Q: The target is a UPAR/Ly6 domain-containing protein from Cervidae, with this sequence: MILLPIVLMTLECFQCYRVNASGVCESRGGTCQTKENQQCFLRKIYEGGKLSYGHQGCSQLCIPMKLFNLNITVEYKCCQDSPLCNKF

The starting binder is a nanobody, numbered sequentially: QVQLVESGGGLVQAGGSLRLSCAASGRTSRIFETGWFRQAQGKEREFVATIFYLGDITYYTNSVKGRFTISRDDATNTVYLQMNSLKPEDTAIYYCAAEADSDDDDDEDGTFSEYWGQGTQVTVSS

Modelled complex:
């Protein structure tokens, strides 16, 4: 017999408003706990093909995708499989 | 704080067009991305389109590519979704959602805020 408890899963994620190109958080860094329907996210912004900055946090808006034009690329990664999975 | 209000939904025949608006008010200068999501009855909410404000870069889910166009008007703080060649499968409640930094004096330490509108119904009849 399998017991399936109703579990409200929370996940600890890195939280950083602005991660620089070297992977260092320029704001006060920390963590956030996901709420229901949230994932950890990581967003990387490339300018001229070069990594410029990124964002880390908890979000229900995260969709894994890549946005780009001739000069700018924005790469989204979303995860919920392990704590702090949104490592830069 | 930011408030989002969607408008422009309605009933339209297949092949028709609608233009949705997402008007933002409040501290709108901190918004850096706005997107559209939709939820059909009995289904999970799905991504439709987004615009990233740096460079006005857009991205679309495959099923709407070529038919839908997202754009923004910075002067009016409004993001639009032009929907052409509508199909019955596009029937859903459409939500706009925006992401902004929470930059006031007390909260400059790097949080993001997510704002959602209340949704607008789009119904496409055959």
């Amino acid at each position: 017999m399998i017991l399936l408890p109703i579990v409200l899963m929370t996940l600890e994620c890195f939280q950083c408003y602005r991660v620089n190109a070297s992977g260092v958080c320029e704001s006060r860094g920390g963590t956030c706990q996901t709420k229901e329907n949230q994932q950890c996210f990581l967003r990387k912004i490339y300018e001229g093909g070069k990594l410029s900055y990124g964002h880390q946090g908890c979000s229900q808006l995260c969709i894994p995708m890549k946005l780009f034009n001739l000069n700018i690329t924005v790469e989204y990664k979303c995860c919920q499989d392990s704590p702090l999975c949104n490592k830069f | 704080q930011v408030q989002l209000v969607e408008s422009g939904g309605g009933l339209v025949q297949a092949g028709g067009s609608l233009r949705l608006s997402c008007a933002a008010s409040g501290r709108t200068s901190r918004i850096f991305e706005t997107g559209w999501f939709r939820q059909a009855q009995g289904k999970e909410r799905e991504f439709v389109a987004t615009i990233f404000y740096l460079g006005d870069i857009t991205y679309y889910t495959n099923s709407v590519k070529g038919r839908f166009t997202i754009s923004r008007d910075d002067a009016t703080n409004t993001v639009y979704l032009q929907m052409n060649s509508l199909k019955p499968e596009d029937t859903a409640i459409y939500y706009c959602a925006a992401e902004a930094d929470s930059d006031d004096d007390d909260d400059e330490d790097g949080t993001f805020s997510e704002y959602w509108g209340q949704g607008t119904q789009v119904t496409v009849s055959s």

All structures and binding outcomes here are computed rather than measured.

If we swap in F52→L and G110→R together, does the binder hold onto the target any differently?

A: Yes, it is predicted to hold on better, and both mutations carry forward. In CDR2, L52 keeps phenylalanine's contact with target V74 and trades I45 for L67. In CDR3, R110 lies against target Y17, whereas glycine's backbone hydrogen-bonded to Q15. Binder E33 loses its salt bridge to target R43. This variant alone cannot show which mutation helps.

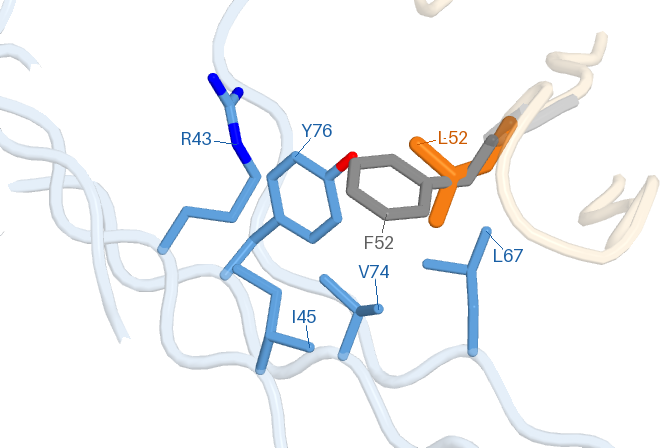
F52→L near target I45, L67 and V74, with the old side chain gray, the new one orange and target residues blue. Throughout, dashed lines are the polar contacts of just the one model drawn; a bond that most other predictions lack is treated as absent in the text.

Q: Does Y59→I in CDR2 weaken or strengthen binding?

A: It weakens predicted binding sharply, so tyrosine stays. Both side chains touch target M65 and L67, but binder T50 loses target M65 and binder I57 loses target F68. The broad ring may support the surrounding packing.

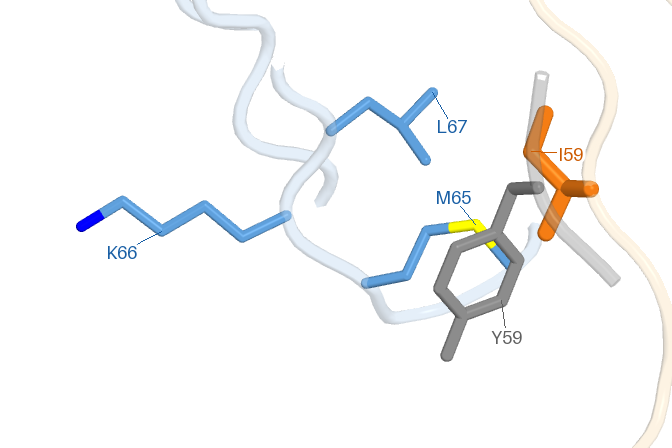
Y59→I beside target M65, K66 and L67.

Q: Would a variant with E99→Y and D109→V in CDR3 bind better or worse than the best design so far?

A: Much worse, by prediction, and neither is kept. E99 formed a salt bridge with target R43, and D109 with R28. Tyrosine instead rests against target F41, S59 and L61, while valine finds no stable partner. Losing the charge pairs probably hurts, though their shares cannot be separated.

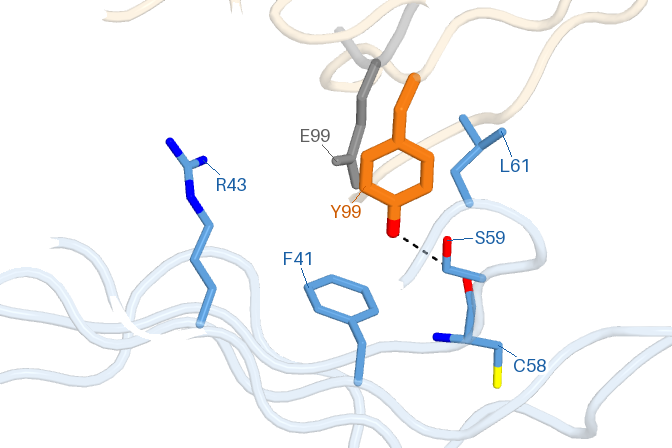
E99→Y among target F41, R43, S59 and L61.

Q: Is D101→L in CDR3 worth pursuing?

A: Not for binding, which is predicted to be unchanged, so aspartate stays. Leucine still touches target Y17 but cannot hydrogen-bond to it as aspartate does. That bond seems dispensable, or is offset by gains elsewhere, such as binder E33 pairing again with target R43.

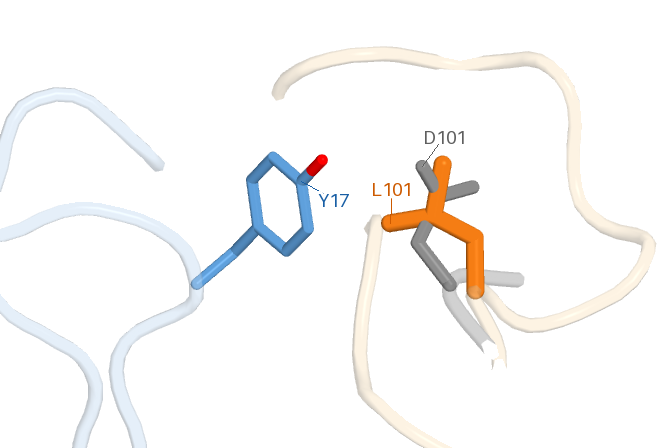
D101→L next to target Y17.

Q: Explain what E33→F in CDR1 does to binding.

A: It leaves modelled binding about the same and is not adopted. Glutamate touches and hydrogen-bonds to target Y76, whereas phenylalanine lies against both Y76 and L61. The added nonpolar contact may compensate for the missing bond.

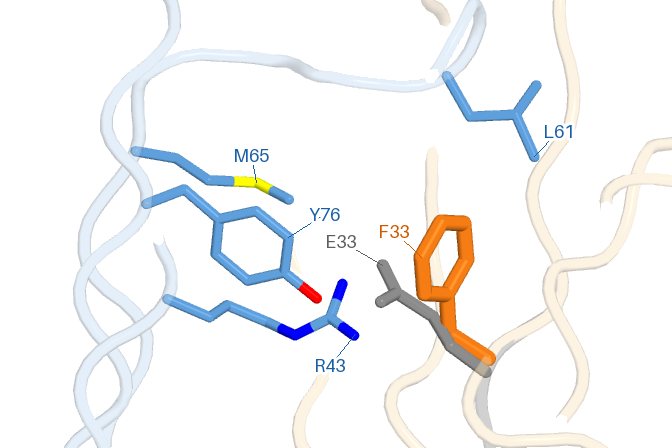
E33→F near target R43, L61 and Y76.

Q: With F112→G in CDR3, does the binder hold on any differently?

A: Yes, its predicted hold is far weaker, so glycine is rejected. Phenylalanine sits against target Y17, F41 and H55. The variant has no reliable modelled placement, so its contacts are unknown, but removing the side chain probably leaves this aromatic patch uncovered.

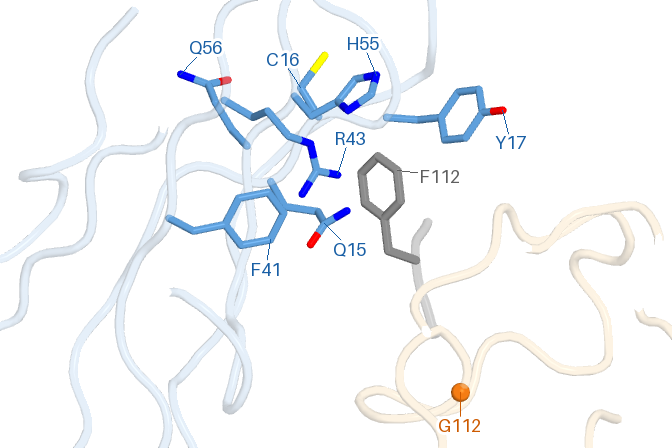
F112→G, overlaid on the earlier design's pose, near target Y17, F41 and H55.

Q: Does E33→D weaken or strengthen binding?

A: It weakens it in the prediction, and glutamate stays. Aspartate keeps the hydrogen bond to target Y76 and even adds a salt bridge to R43, but no longer nestles against Y76. Binder F32 also loses target R43. Since phenylalanine is tolerated, reaching far enough to pack may matter more than charge.

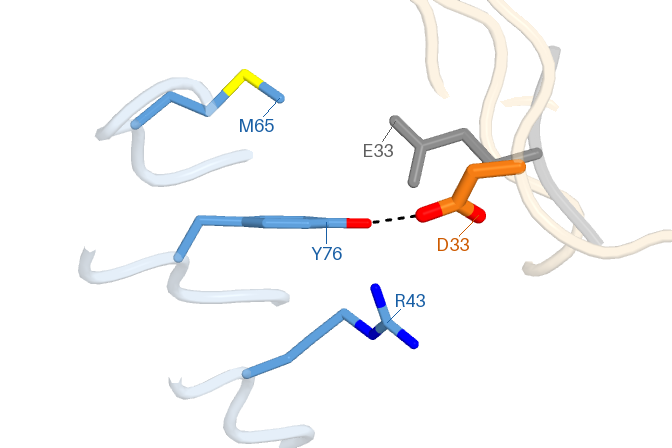
E33→D near target R43, M65 and Y76.

Q: Would F112→L bind better or worse than the best design so far?

A: Better, as computed, and it carries forward. Leucine retains target Y17 and H55 while giving up F41. Binder E33 regains its salt bridge to target R43, and binder E108 gains a backbone hydrogen bond with target R28. Both also appear in unimproved variants, so the likelier explanation is that a smaller hydrophobic side chain fits more comfortably.

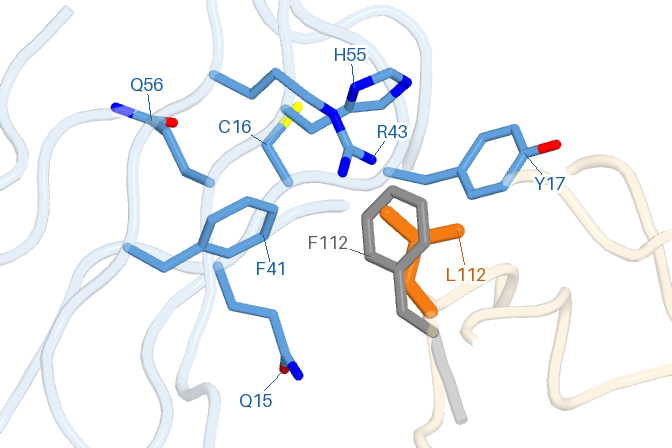
F112→L among target Y17, F41 and H55.

Q: Is A100→V in CDR3 worth pursuing?

A: Not for binding, where no real change is expected, so alanine stays. Neither side chain makes lasting contact with the target, which probably explains the indifference.

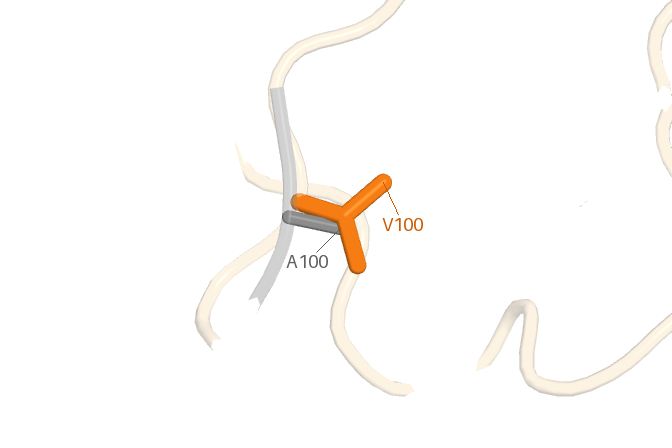
A100→V, with no target residue close enough to draw.

Q: Explain what E114→I in CDR3 does to binding.

A: It severely impairs predicted binding and is dropped. Glutamate lies along target S59, Q60 and L61, hydrogen-bonding to S59 and to the backbone of the other two. The variant cannot be placed with confidence, but isoleucine's side chain cannot make such bonds, so an anchor is probably lost.

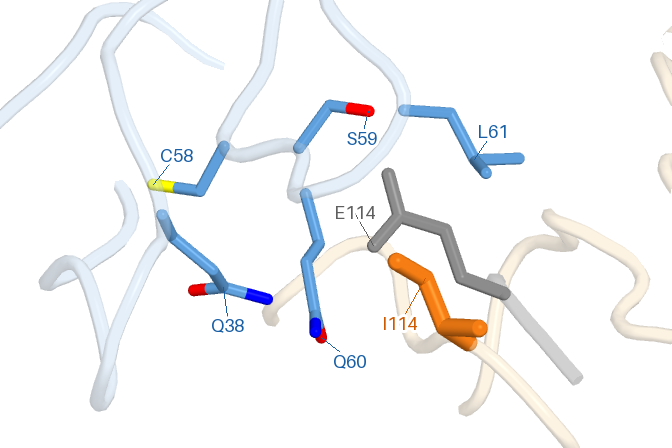
E114→I beside target S59, Q60 and L61.

Q: If we reverse an earlier mutation with L52→F, does the binder hold on any differently?

A: Yes, it is predicted to lose some hold, so leucine stays. The ring keeps target V74 but contacts R43 and I45 instead of L67. Binder F32 loses target H55, and binder L54 loses target I45, perhaps displaced by the ring. This supports leucine's value at 52, while leaving the effect of G110→R unresolved.

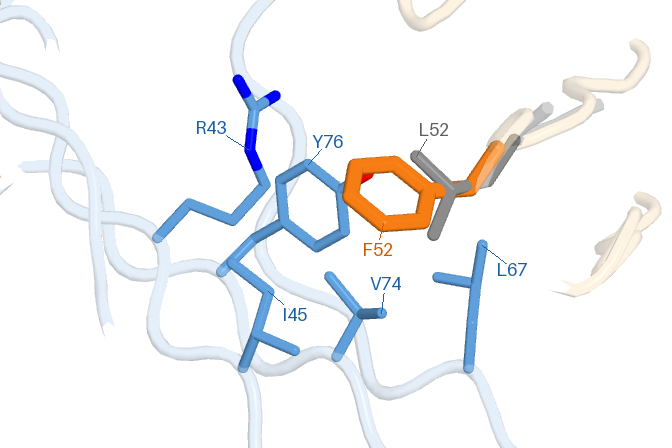
L52→F among target R43, I45, L67 and V74.

Q: Does L54→F in CDR2 weaken or strengthen binding?

A: It weakens modelled binding greatly and is discarded. Leucine spans target I45 and I72, while phenylalanine touches only I72, and binder F32 loses target H55. The rigid ring may be the wrong shape to settle against both isoleucines.

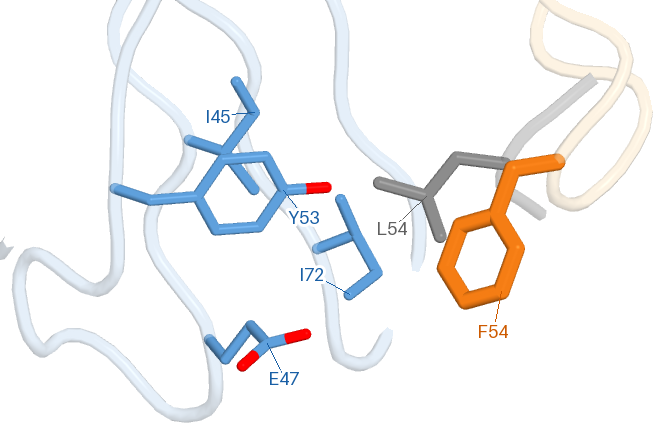
L54→F near target I45 and I72.

Q: Would E33→V bind better or worse than the best design so far?

A: Worse, according to the prediction, so glutamate remains. Valine only grazes target R43 and Y76, giving up the salt bridge, the hydrogen bond and the packing. Like aspartate, it seems too short.

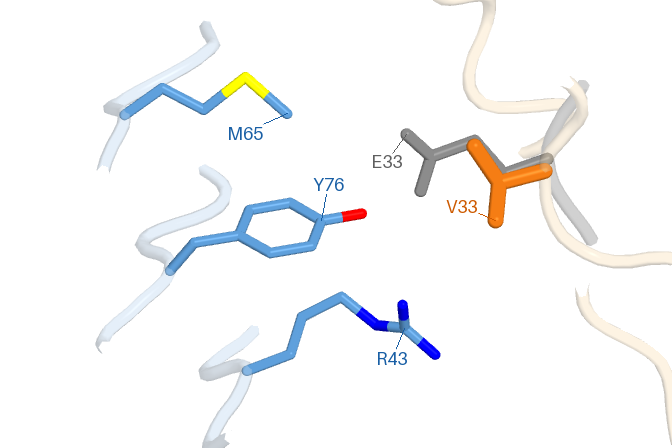
E33→V near target R43 and Y76.

Q: Is L54→V worth pursuing?

A: No, it is expected to bind worse. Valine loses target I45 and only brushes Y53 and I72, while binder L52 loses target L67. With both a larger and a smaller replacement faring worse, leucine's reach and shape appear to suit this spot.

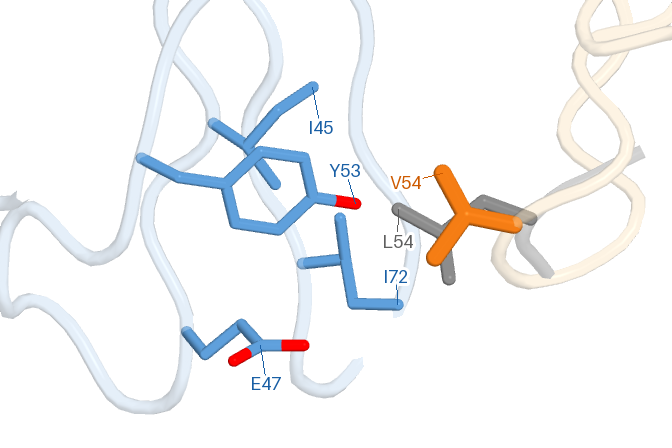
L54→V near target I45, Y53 and I72.

Q: Explain what I57→L in CDR2 does to binding.

A: It enhances predicted binding and carries forward. Leucine keeps target L67, F68 and N69 and lets go of I72. Moving the side chain's branch outward may ease the fit, but the contacts do not explain the gain.

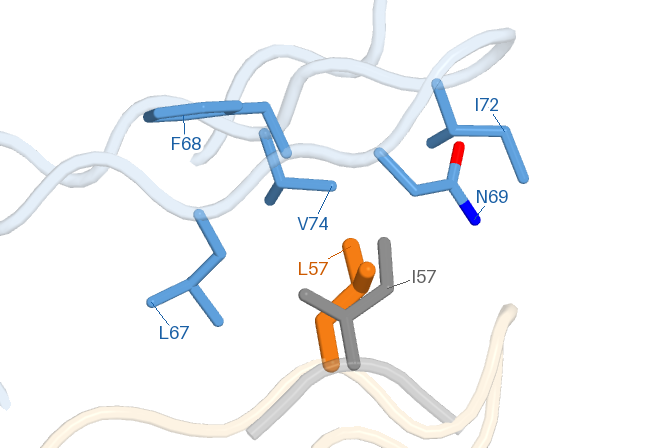
I57→L beside target L67, F68, N69 and I72.

Q: If we swap in L112→M, does the binder hold on any differently?

A: Not really; the prediction is about the same, and leucine stays. Methionine keeps target Y17 but loses H55, and binder D101 loses its hydrogen bond to target Y17. A medium-sized hydrophobic side chain against Y17 seems sufficient.

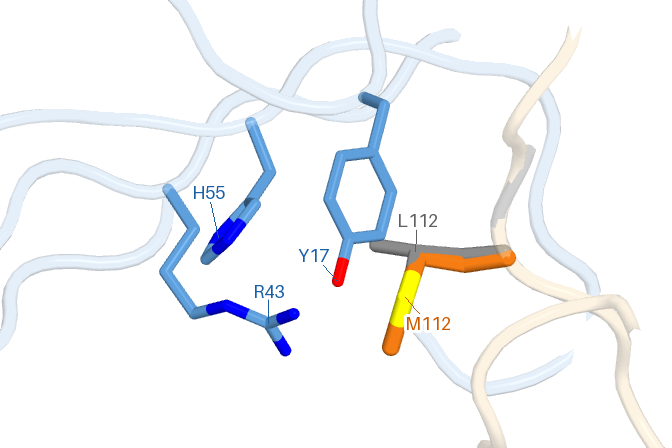
L112→M near target Y17, R43 and H55.

Q: Which design is best overall?

A: The one carrying F52→L, I57→L, G110→R and F112→L. It has a confidently modelled interface and is predicted to bind far better than the start. Its sequence is: QVQLVESGGGLVQAGGSLRLSCAASGRTSRIFETGWFRQAQGKEREFVATILYLGDLTYYTNSVKGRFTISRDDATNTVYLQMNSLKPEDTAIYYCAAEADSDDDDDEDRTLSEYWGQGTQVTVSS

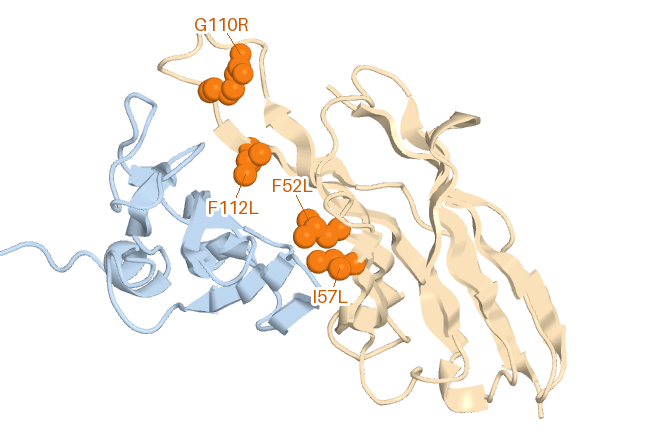
The final complex, with the target pale blue, the binder pale orange and side chains that differ from the start as orange spheres.

Q: What does this target want from a binder?

A: The predictions favor well-fitted hydrophobic side chains supported by acidic ones. In CDR2, they favor leucines at 52, 54 and 57 against the target's I45, L67, F68, I72 and V74, with Y59 covering target M65 and L67. In CDR3, binder position 112 does best with leucine or methionine against target Y17.

They also favor keeping binder E114 for its hydrogen bonds around target S59 and Q60, and binder E99 and D109, tested only together, opposite target R43 and R28. Binder position 33 seems to need the reach to lie against target Y76, as glutamate and phenylalanine do. Positions 100 and 101 tolerate the nonpolar replacements tried.

On the binder, the predictions argue against phenylalanine at 52 or 54, short side chains at 33 or 54, isoleucine at 59 or 114, and glycine at 112.